# Substitutions in an antibody Fv against a bacterial DUF4440 protein

The target, a bacterial DUF4440 domain-containing protein: MSILAKYNAAMEAKDEAAMNEILHDDYKFTMHASGNVLGKADVIKWAMSGDIKRDKIRVLFENDEIGVEHAFVTFNDGNTEAVMAVFKYQDGKMISLETGATKIPK

The starting Fv: VH: EVQLVQSGAEVKKPGESLKISCKGSGYTFTKYVIGWVRQMPGKGLEWMGDINTKDSLTNYSEKFKVQVTISADKSISTAYLQWSSLKASDTAMYYCARKGDNSSNYYDYWGQGTLVTVSS VL: DIVMTQTPLSLSVTPGQPASISCRSSQSLRLYYLKTFLHWYLQKPGQSPQLLIYEVSKRFEGVPDRFSGSGSGTDFTLKISRVEAEDVGVYYCMQNYQTPHTFGQGTKVEIK

In silico complex, binder last:
């Protein structure tokens, strides 16, 4: 099972143990609006929160170094974004995420 | 002990160039972003921009984007703020500060400041 | 740009009495349900800014527990339960929810 397939399953199931195995300890999610970085613990906390609902997930590319997927993400405040996500891999784990997002009007 | 030590005060004339420095010690320099903050005489704090010291990627406030260049030399744990042509309105105190890149996204330690005076 | 508005801009306090500083942002500083990127700094006379409170309410190392922060979304408060002579200076709220990062105008705290 690919790293993205494991990630998508763990996110859907809110499987904390699986997320801890998939994410590298040095995982970094770059927030482009601020230049801030979220680490592994913060990303798992967010994933477990129930705030994130993903729909129409498409894996666009994947190899041993990189994974790319697109999804519609709806947050608990009702906002939806079309998100292009680029994951980088190291040692068979996700080590970074960068995203581009388009706001979908309500 | 975490320290950010800035270069000394500068007295310059309009049109001159200037490069001031901020040297980090007591921590792993490439694990922190270095930001620059201006304080004009008697005024508040203004964020100018920052640099990721690992990959040299920068963010600028649009106000300062064409006014200054932010750079770093990670081999000597030093960040820089640079003007190609100073103006009298650049007279201010300039601070550097560090921000973590792993969930510690706040400016925790600051340099002592570099006073830049630009006058004819 | 996110505008940060502090009130009051100046505060004169009898030693040992409480002080309260308000900060309002022009938009929410909350990243979903995870973090709020609002921080408080103190600049003592002739000194660099120093971090007091990060992420609304978390005290930075070495900051006395007489300092506390609270708030949500757009409305934030810094409280000093008993003002001491060493607390004199200008207090700034600051957001780094988005670039450009912005500070409030500052609140000058003096002892009377």
């Amino acid at each position: 099972m690919s790293i993205l397939a494991k990630y998508n399953a763990a996110m859907e199931a809110k499987d904390e143990a699986a997320m801890n195995e998939i994410l590298h300890d040095d995982y970094k999610f770059t927030m482009h609006a601020s230049g801030n970085v979220l680490g592994k613990a913060d990303v798992i906390k967010w994933a477990m929160s129930g705030d994130i609902k993903r729909d129409k997930i498409r894996v666009l590319f994947e190899n041993d170094e990189i994974g790319v997927e697109h999804a519609f993400v709806t947050f608990n405040d009702g906002n939806t974004e079309a998100v292009m996500a680029v994951f980088k891999y190291q040692d068979g784990k996700m080590i970074s995420l960068e995203t581009g997002a388009t706001k979908i009007p309500k | 002990e975490v320290q950010l030590v800035q270069s000394g005060a500068e007295v310059k004339k309009p049109g001159e160039s200037l490069k001031i420095s901020c040297k980090g010690s007591g921590y792993t320099f490439t694990k922190y972003v270095i930001g620059w903050v201006r304080q004009m005489p008697g005024k508040g704090l203004e964020w100018m921009g920052d640099i990721n010291t690992k990959d040299s990627l920068t963010n600028y406030s649009e106000k300062f984007k064409v006014q200054v260049t932010i750079s770093a030399d990670k081999s000597i744990s030093t960040a820089y703020l640079q003007w190609s042509s100073l103006k009298a309105s650049d007279t201010a105190m300039y601070y550097c500060a560090r921000k973590g890149d792993n969930s510690s996204n706040y400016y925790d330690y600051w340099g002592q400041g570099t006073l830049v005076t630009v006058s004819s | 740009d996110i505008v940060m508005t502090q009130t009051p801009l100046s505060l004169s306090v009898t030693p040992g009495q409480p002080a309260s500083i308000s900060c309002r942002s022009s938009q929410s500083l909350r990243l979903y349900y995870l973090k709020t990127f609002l921080h408080w700094y103190l600049q003592k006379p002739g000194q660099s800014p120093q971090l007091l409170i990060y992420e609304v309410s978390k005290r930075f190392e070495g900051v006395p527990d007489r300092f506390s922060g609270s708030g949500s979304g757009t409305d934030f408060t810094l409280k000093i339960s008993r003002v001491e002579a060493e607390d004199v200076g200008v207090y700034y709220c600051m957001q780094n929810y988005q670039t450009p990062h912005t500070f409030g105008q500052g609140t000058k705290v003096e002892i009377k």

The site centred on target residues M31 to G39, a stretch of strand and loop, and on the neighbouring helix bearing D42, K45 and W46. CDR-H3 lay along target N36 and V37, CDR-L3 met the loop at A33 and S34, and CDR-L1 covered the helix.

Antibody residues are labelled heavy or light and numbered sequentially along each chain; unlabelled residues belong to the target. Each mutant was made from the best design so far, called the parent. All structures and binding effects were computed rather than measured, and may be mistaken.

## Light F37H/T99A

Once light F37H/T99A was made, the predicted interaction was severely undermined. Light F37 had rested against N36, while light T99 had hydrogen-bonded to A33 and touched S34. The mutant could not be placed reliably, so neither substitution could be singled out.

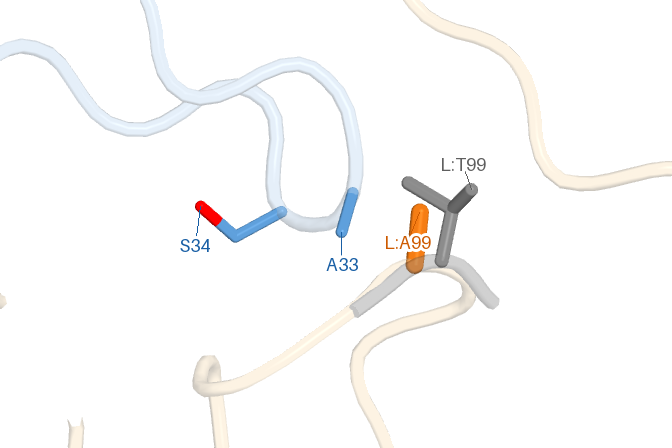
Light T99A beside target A33 and S34, with the old side chain gray, the new one orange and target residues blue. Only one of the repeated predictions is pictured each time, with dashes for its possible hydrogen bonds; the text goes by what most predictions agree on, which may be fewer bonds.

## Light Y32I/T99L

Compared with the parent, the Fv carrying light Y32I/T99L showed essentially no change in predicted affinity, and was not kept. The isoleucine lay against D51 and D77, whereas the tyrosine had met W46 and F75. The leucine kept the main-chain bond to A33 and replaced threonine's side-chain hydrogen bond with packing.

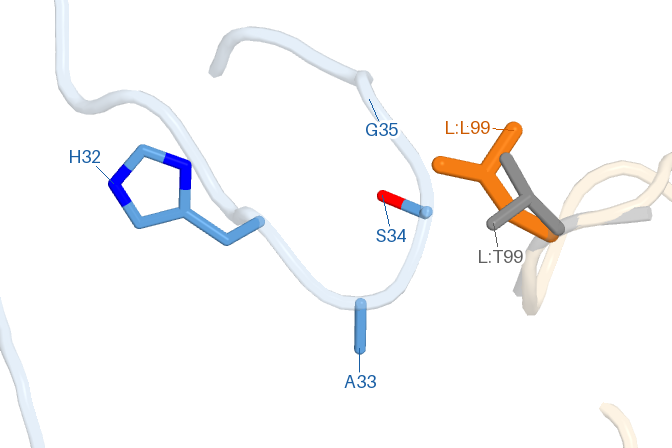
Light T99L beside target residues H32 to G35.

## Heavy N105F/light Y97P

For heavy N105F/light Y97P, predicted binding was sharply down. Heavy N105 had lain against N36 and V37, bonding to the V37 backbone, while light Y97 had only grazed A33 and S34. No dependable model emerged. Phenylalanine lacks the polar amide and proline restricts the backbone, so either could have been responsible.

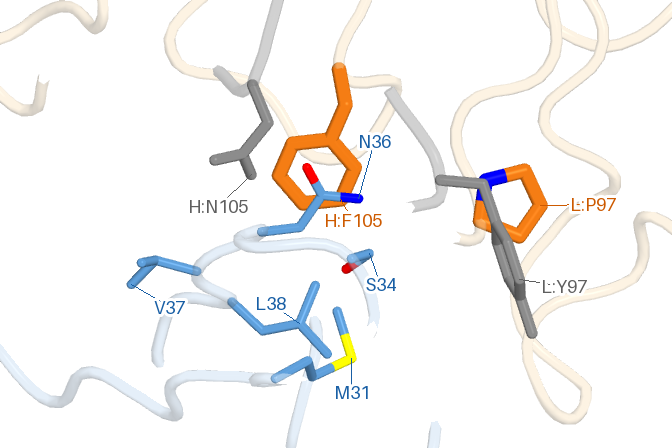
Heavy N105F and light Y97P with target M31, S34, N36, V37 and L38.

## Light Y32I/Q98E

The light Y32I/Q98E mutant was predicted to bind far more weakly than the parent. It lost the ring that met W46 and F75 and gained a negative charge at the fringe of A33 and S34. Its position on the target was too uncertain for contacts to explain the drop.

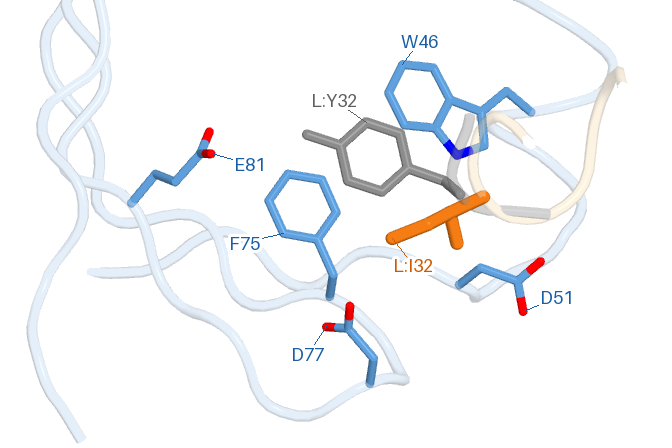
Light Y32I among target W46, D51, F75, D77 and E81.

## Light T99L

With light T99L made alone, the modelled interaction was strengthened, and this mutant became the parent. The leucine again held the main-chain bond to A33 and packed against A33 and S34, while heavy K99 gained a hydrogen bond to the G35 backbone. Covering this loop was apparently worth more than threonine's hydroxyl bond, suggesting that light Y32I had earlier cancelled the benefit.

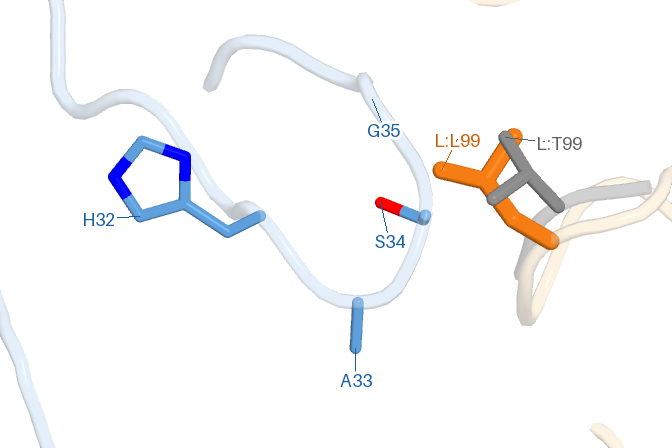
Light T99L with target H32, A33, S34 and G35.

## Heavy D101A/N102V

Relative to the parent, heavy D101A/N102V showed a gain in predicted affinity, and both substitutions were carried forward. The alanine gave up aspartate's salt bridge to K28 and most contact with V37. The valine, replacing a scarcely engaged asparagine, took over the packing on both. Elsewhere, light Y32 gained a hydrogen bond to E81 and heavy K99 lost its bond to G35. Nonpolar contact may suit this patch better than an ion pair, although neither substitution was tested alone.

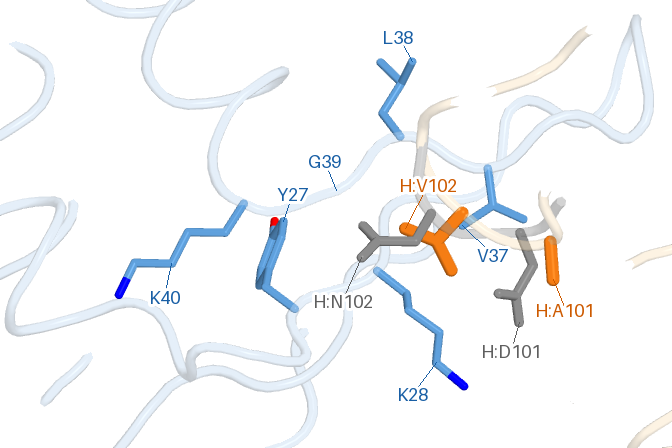
Heavy D101A/N102V near target Y27, K28, V37 and G39.

## Heavy A101V/light Y32Q

For heavy A101V/light Y32Q, computed binding fell steeply. The valine, like the alanine, merely brushed V37. The glutamine still reached W46 and F75 and added D51, but lost the bond to E81. The contacts changed mainly around the light chain, though that did not clear the valine.

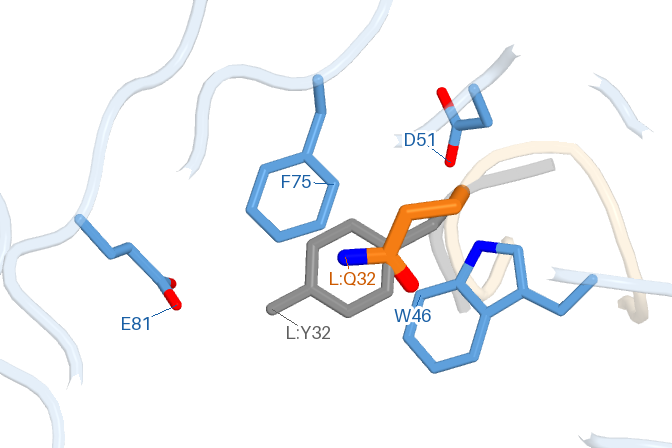
Light Y32Q with target W46, D51, F75 and E81.

## Heavy N105H/light Y32N

The heavy N105H/light Y32N mutant had much weaker predicted binding than the parent. The histidine preserved the contacts with N36 and the V37 backbone and also reached L38. The light-chain asparagine stayed on W46 but exchanged F75 and E81 for packing and a hydrogen bond at D51. These trades did not readily explain so large a loss.

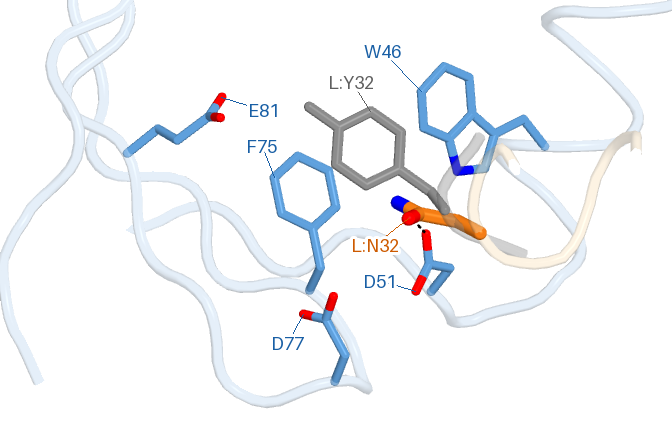
Light Y32N among target W46, D51, F75, D77 and E81.

## Heavy S103M/light K35N

Once heavy S103M/light K35N was introduced, the computed interaction was badly weakened. Both original side chains had engaged D42, the serine by a hydrogen bond and the lysine by a salt bridge. No trustworthy placement was found, but depriving that carboxylate of both partners was a plausible cause.

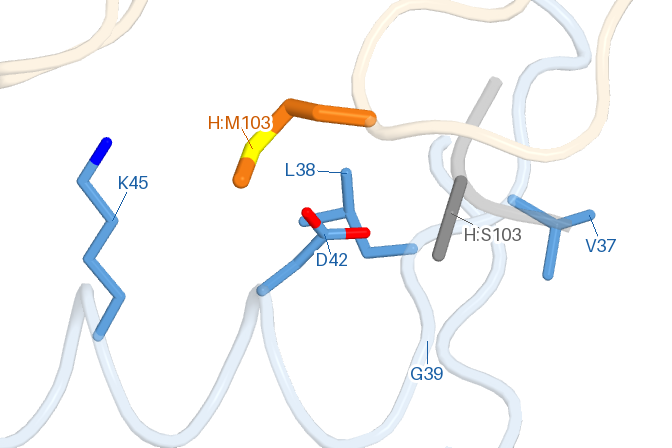
Heavy S103M, laid onto the parent's pose, with target V37, L38, G39, D42 and K45.

## Light Y32V

Against the parent, light Y32V showed a loss of predicted affinity. The valine touched D51 and its backbone bonded to W46, but tyrosine's packing on W46 and F75 and its bond to E81 were gone. A short, branched side chain seemed a poor replacement in this setting.

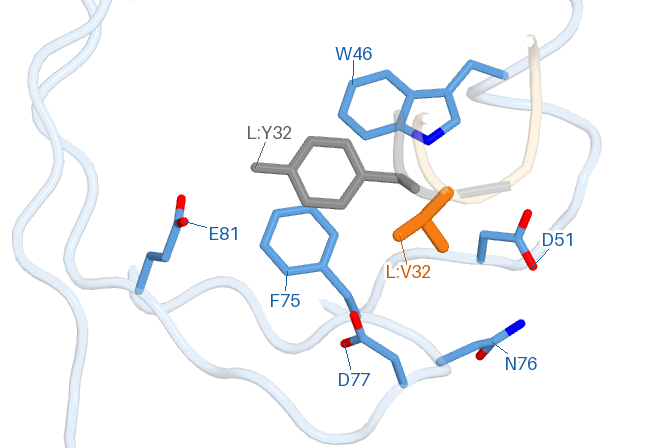
Light Y32V near target W46, D51, F75 and E81.

## Heavy A101I/light F37R

For heavy A101I/light F37R, expected binding was far down. In the parent, heavy A101 had only skimmed V37, and light F37 had only skimmed N36. Added bulk or charge may have been hard to accommodate, but there was no reliable model to show it.

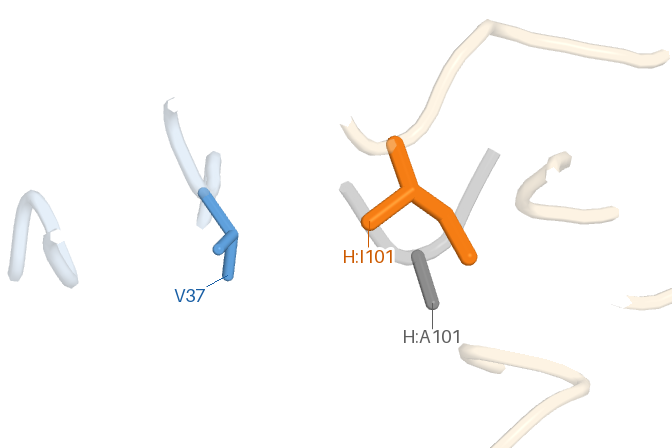
Heavy A101I beside target V37.

## Heavy S103R

The heavy S103R mutant was predicted to bind more weakly than the parent. The arginine retained the main-chain pairing with V37 and leaned on G39, but lost serine's hydrogen bonds to the G39 backbone and D42. It formed no salt bridge in return, suggesting that a small, well-placed hydroxyl mattered more than complementary charge.

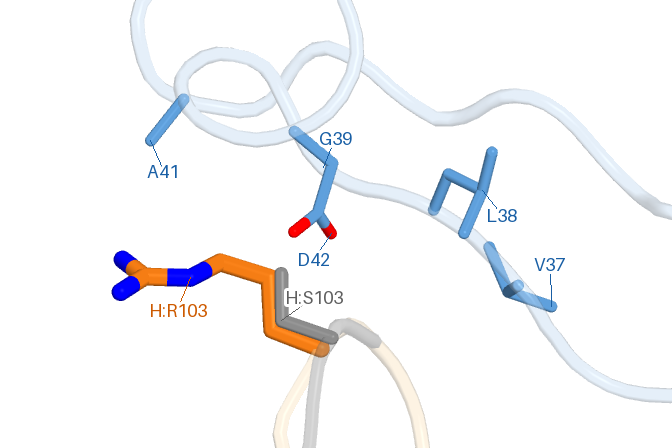
Heavy S103R with target V37, L38, G39, A41 and D42.

## Light L31I/L99V

With light L31I/L99V in place, the modelled interaction was undermined. The isoleucine still met M31. The valine kept the main-chain bond to A33 and the contact with S34, but no longer packed on A33. Light Q98 picked up that packing, and contact with L38 passed from light L34 to light K35. Branching close to the backbone may fit less well than leucine at either position.

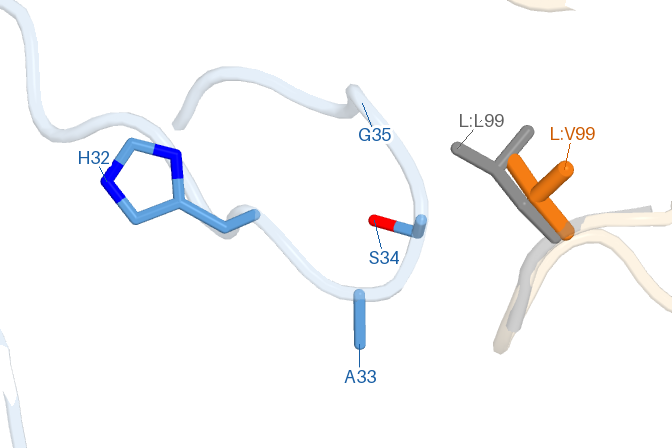
Light L99V beside target residues H32 to G35.

## Heavy V102L/light Y33H

Compared with the parent, heavy V102L/light Y33H lost predicted affinity. The leucine stayed on K28 but shifted from V37 to G39. The histidine gained hydrogen bonds to D51 but gave up tyrosine's contact with N76, and light Y32 lost its bond to E81. The new polar contacts apparently did not repay these losses.

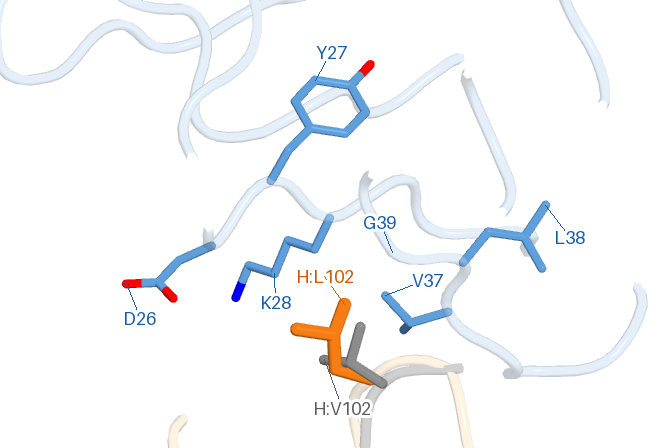
Heavy V102L near target K28, V37 and G39.

## Light Y32G/F37Y

For light Y32G/F37Y, predicted binding was up, and both substitutions were kept. The glycine surrendered the ring's contacts with W46, F75 and E81, and the new tyrosine only grazed M31, N36 and L38. The gains appeared nearby: light L31 reached W46, and light Y33 met G50 and hydrogen-bonded to N76, although heavy N105 lost its bond to V37. Glycine may have let CDR-L1 settle differently, but its effect could not be separated from the tyrosine's.

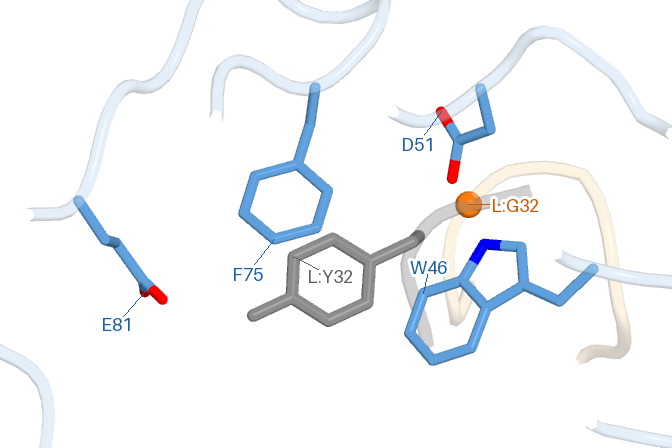
Light Y32G with target W46, D51, F75 and E81.

## The final design and what the target wants

The best design combined heavy D101A/N102V with light Y32G/F37Y/T99L. It was predicted to bind far better than the starting Fv, with a confidently modelled interface.

Its sequence: VH: EVQLVQSGAEVKKPGESLKISCKGSGYTFTKYVIGWVRQMPGKGLEWMGDINTKDSLTNYSEKFKVQVTISADKSISTAYLQWSSLKASDTAMYYCARKGAVSSNYYDYWGQGTLVTVSS VL: DIVMTQTPLSLSVTPGQPASISCRSSQSLRLGYLKTYLHWYLQKPGQSPQLLIYEVSKRFEGVPDRFSGSGSGTDFTLKISRVEAEDVGVYYCMQNYQLPHTFGQGTKVEIK

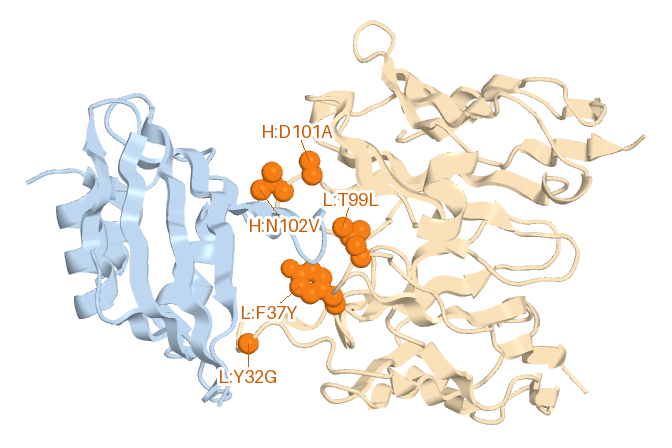
The final complex, with the target pale blue, the Fv pale orange and side chains that differ from the start as orange spheres.

The predictions favored a polar core with nonpolar packing around it. Heavy S103 and light L99 paired with the target backbone at V37 and A33, heavy K99 and light N96 bonded to N36, and light H101 bonded to S34. Target D42 was best served by the small hydroxyl of heavy S103 together with the charge of light K35.

Around that core, the models favored leucine at light 99 over A33 and S34, and valine at heavy 102 against K28 and V37, paired with alanine at heavy 101. Light L31 and L34 covered W46, while light Y33 spanned S49 to D51 and reached N76. The ring at light 32 was dispensable when glycine came with light Y37, whereas valine alone was unfavorable.

The predictions also argued against arginine at heavy 103. Rings at heavy 105, larger side chains in place of heavy A101, and histidine or arginine at light 37 deserve caution too, though each was tested only alongside another substitution.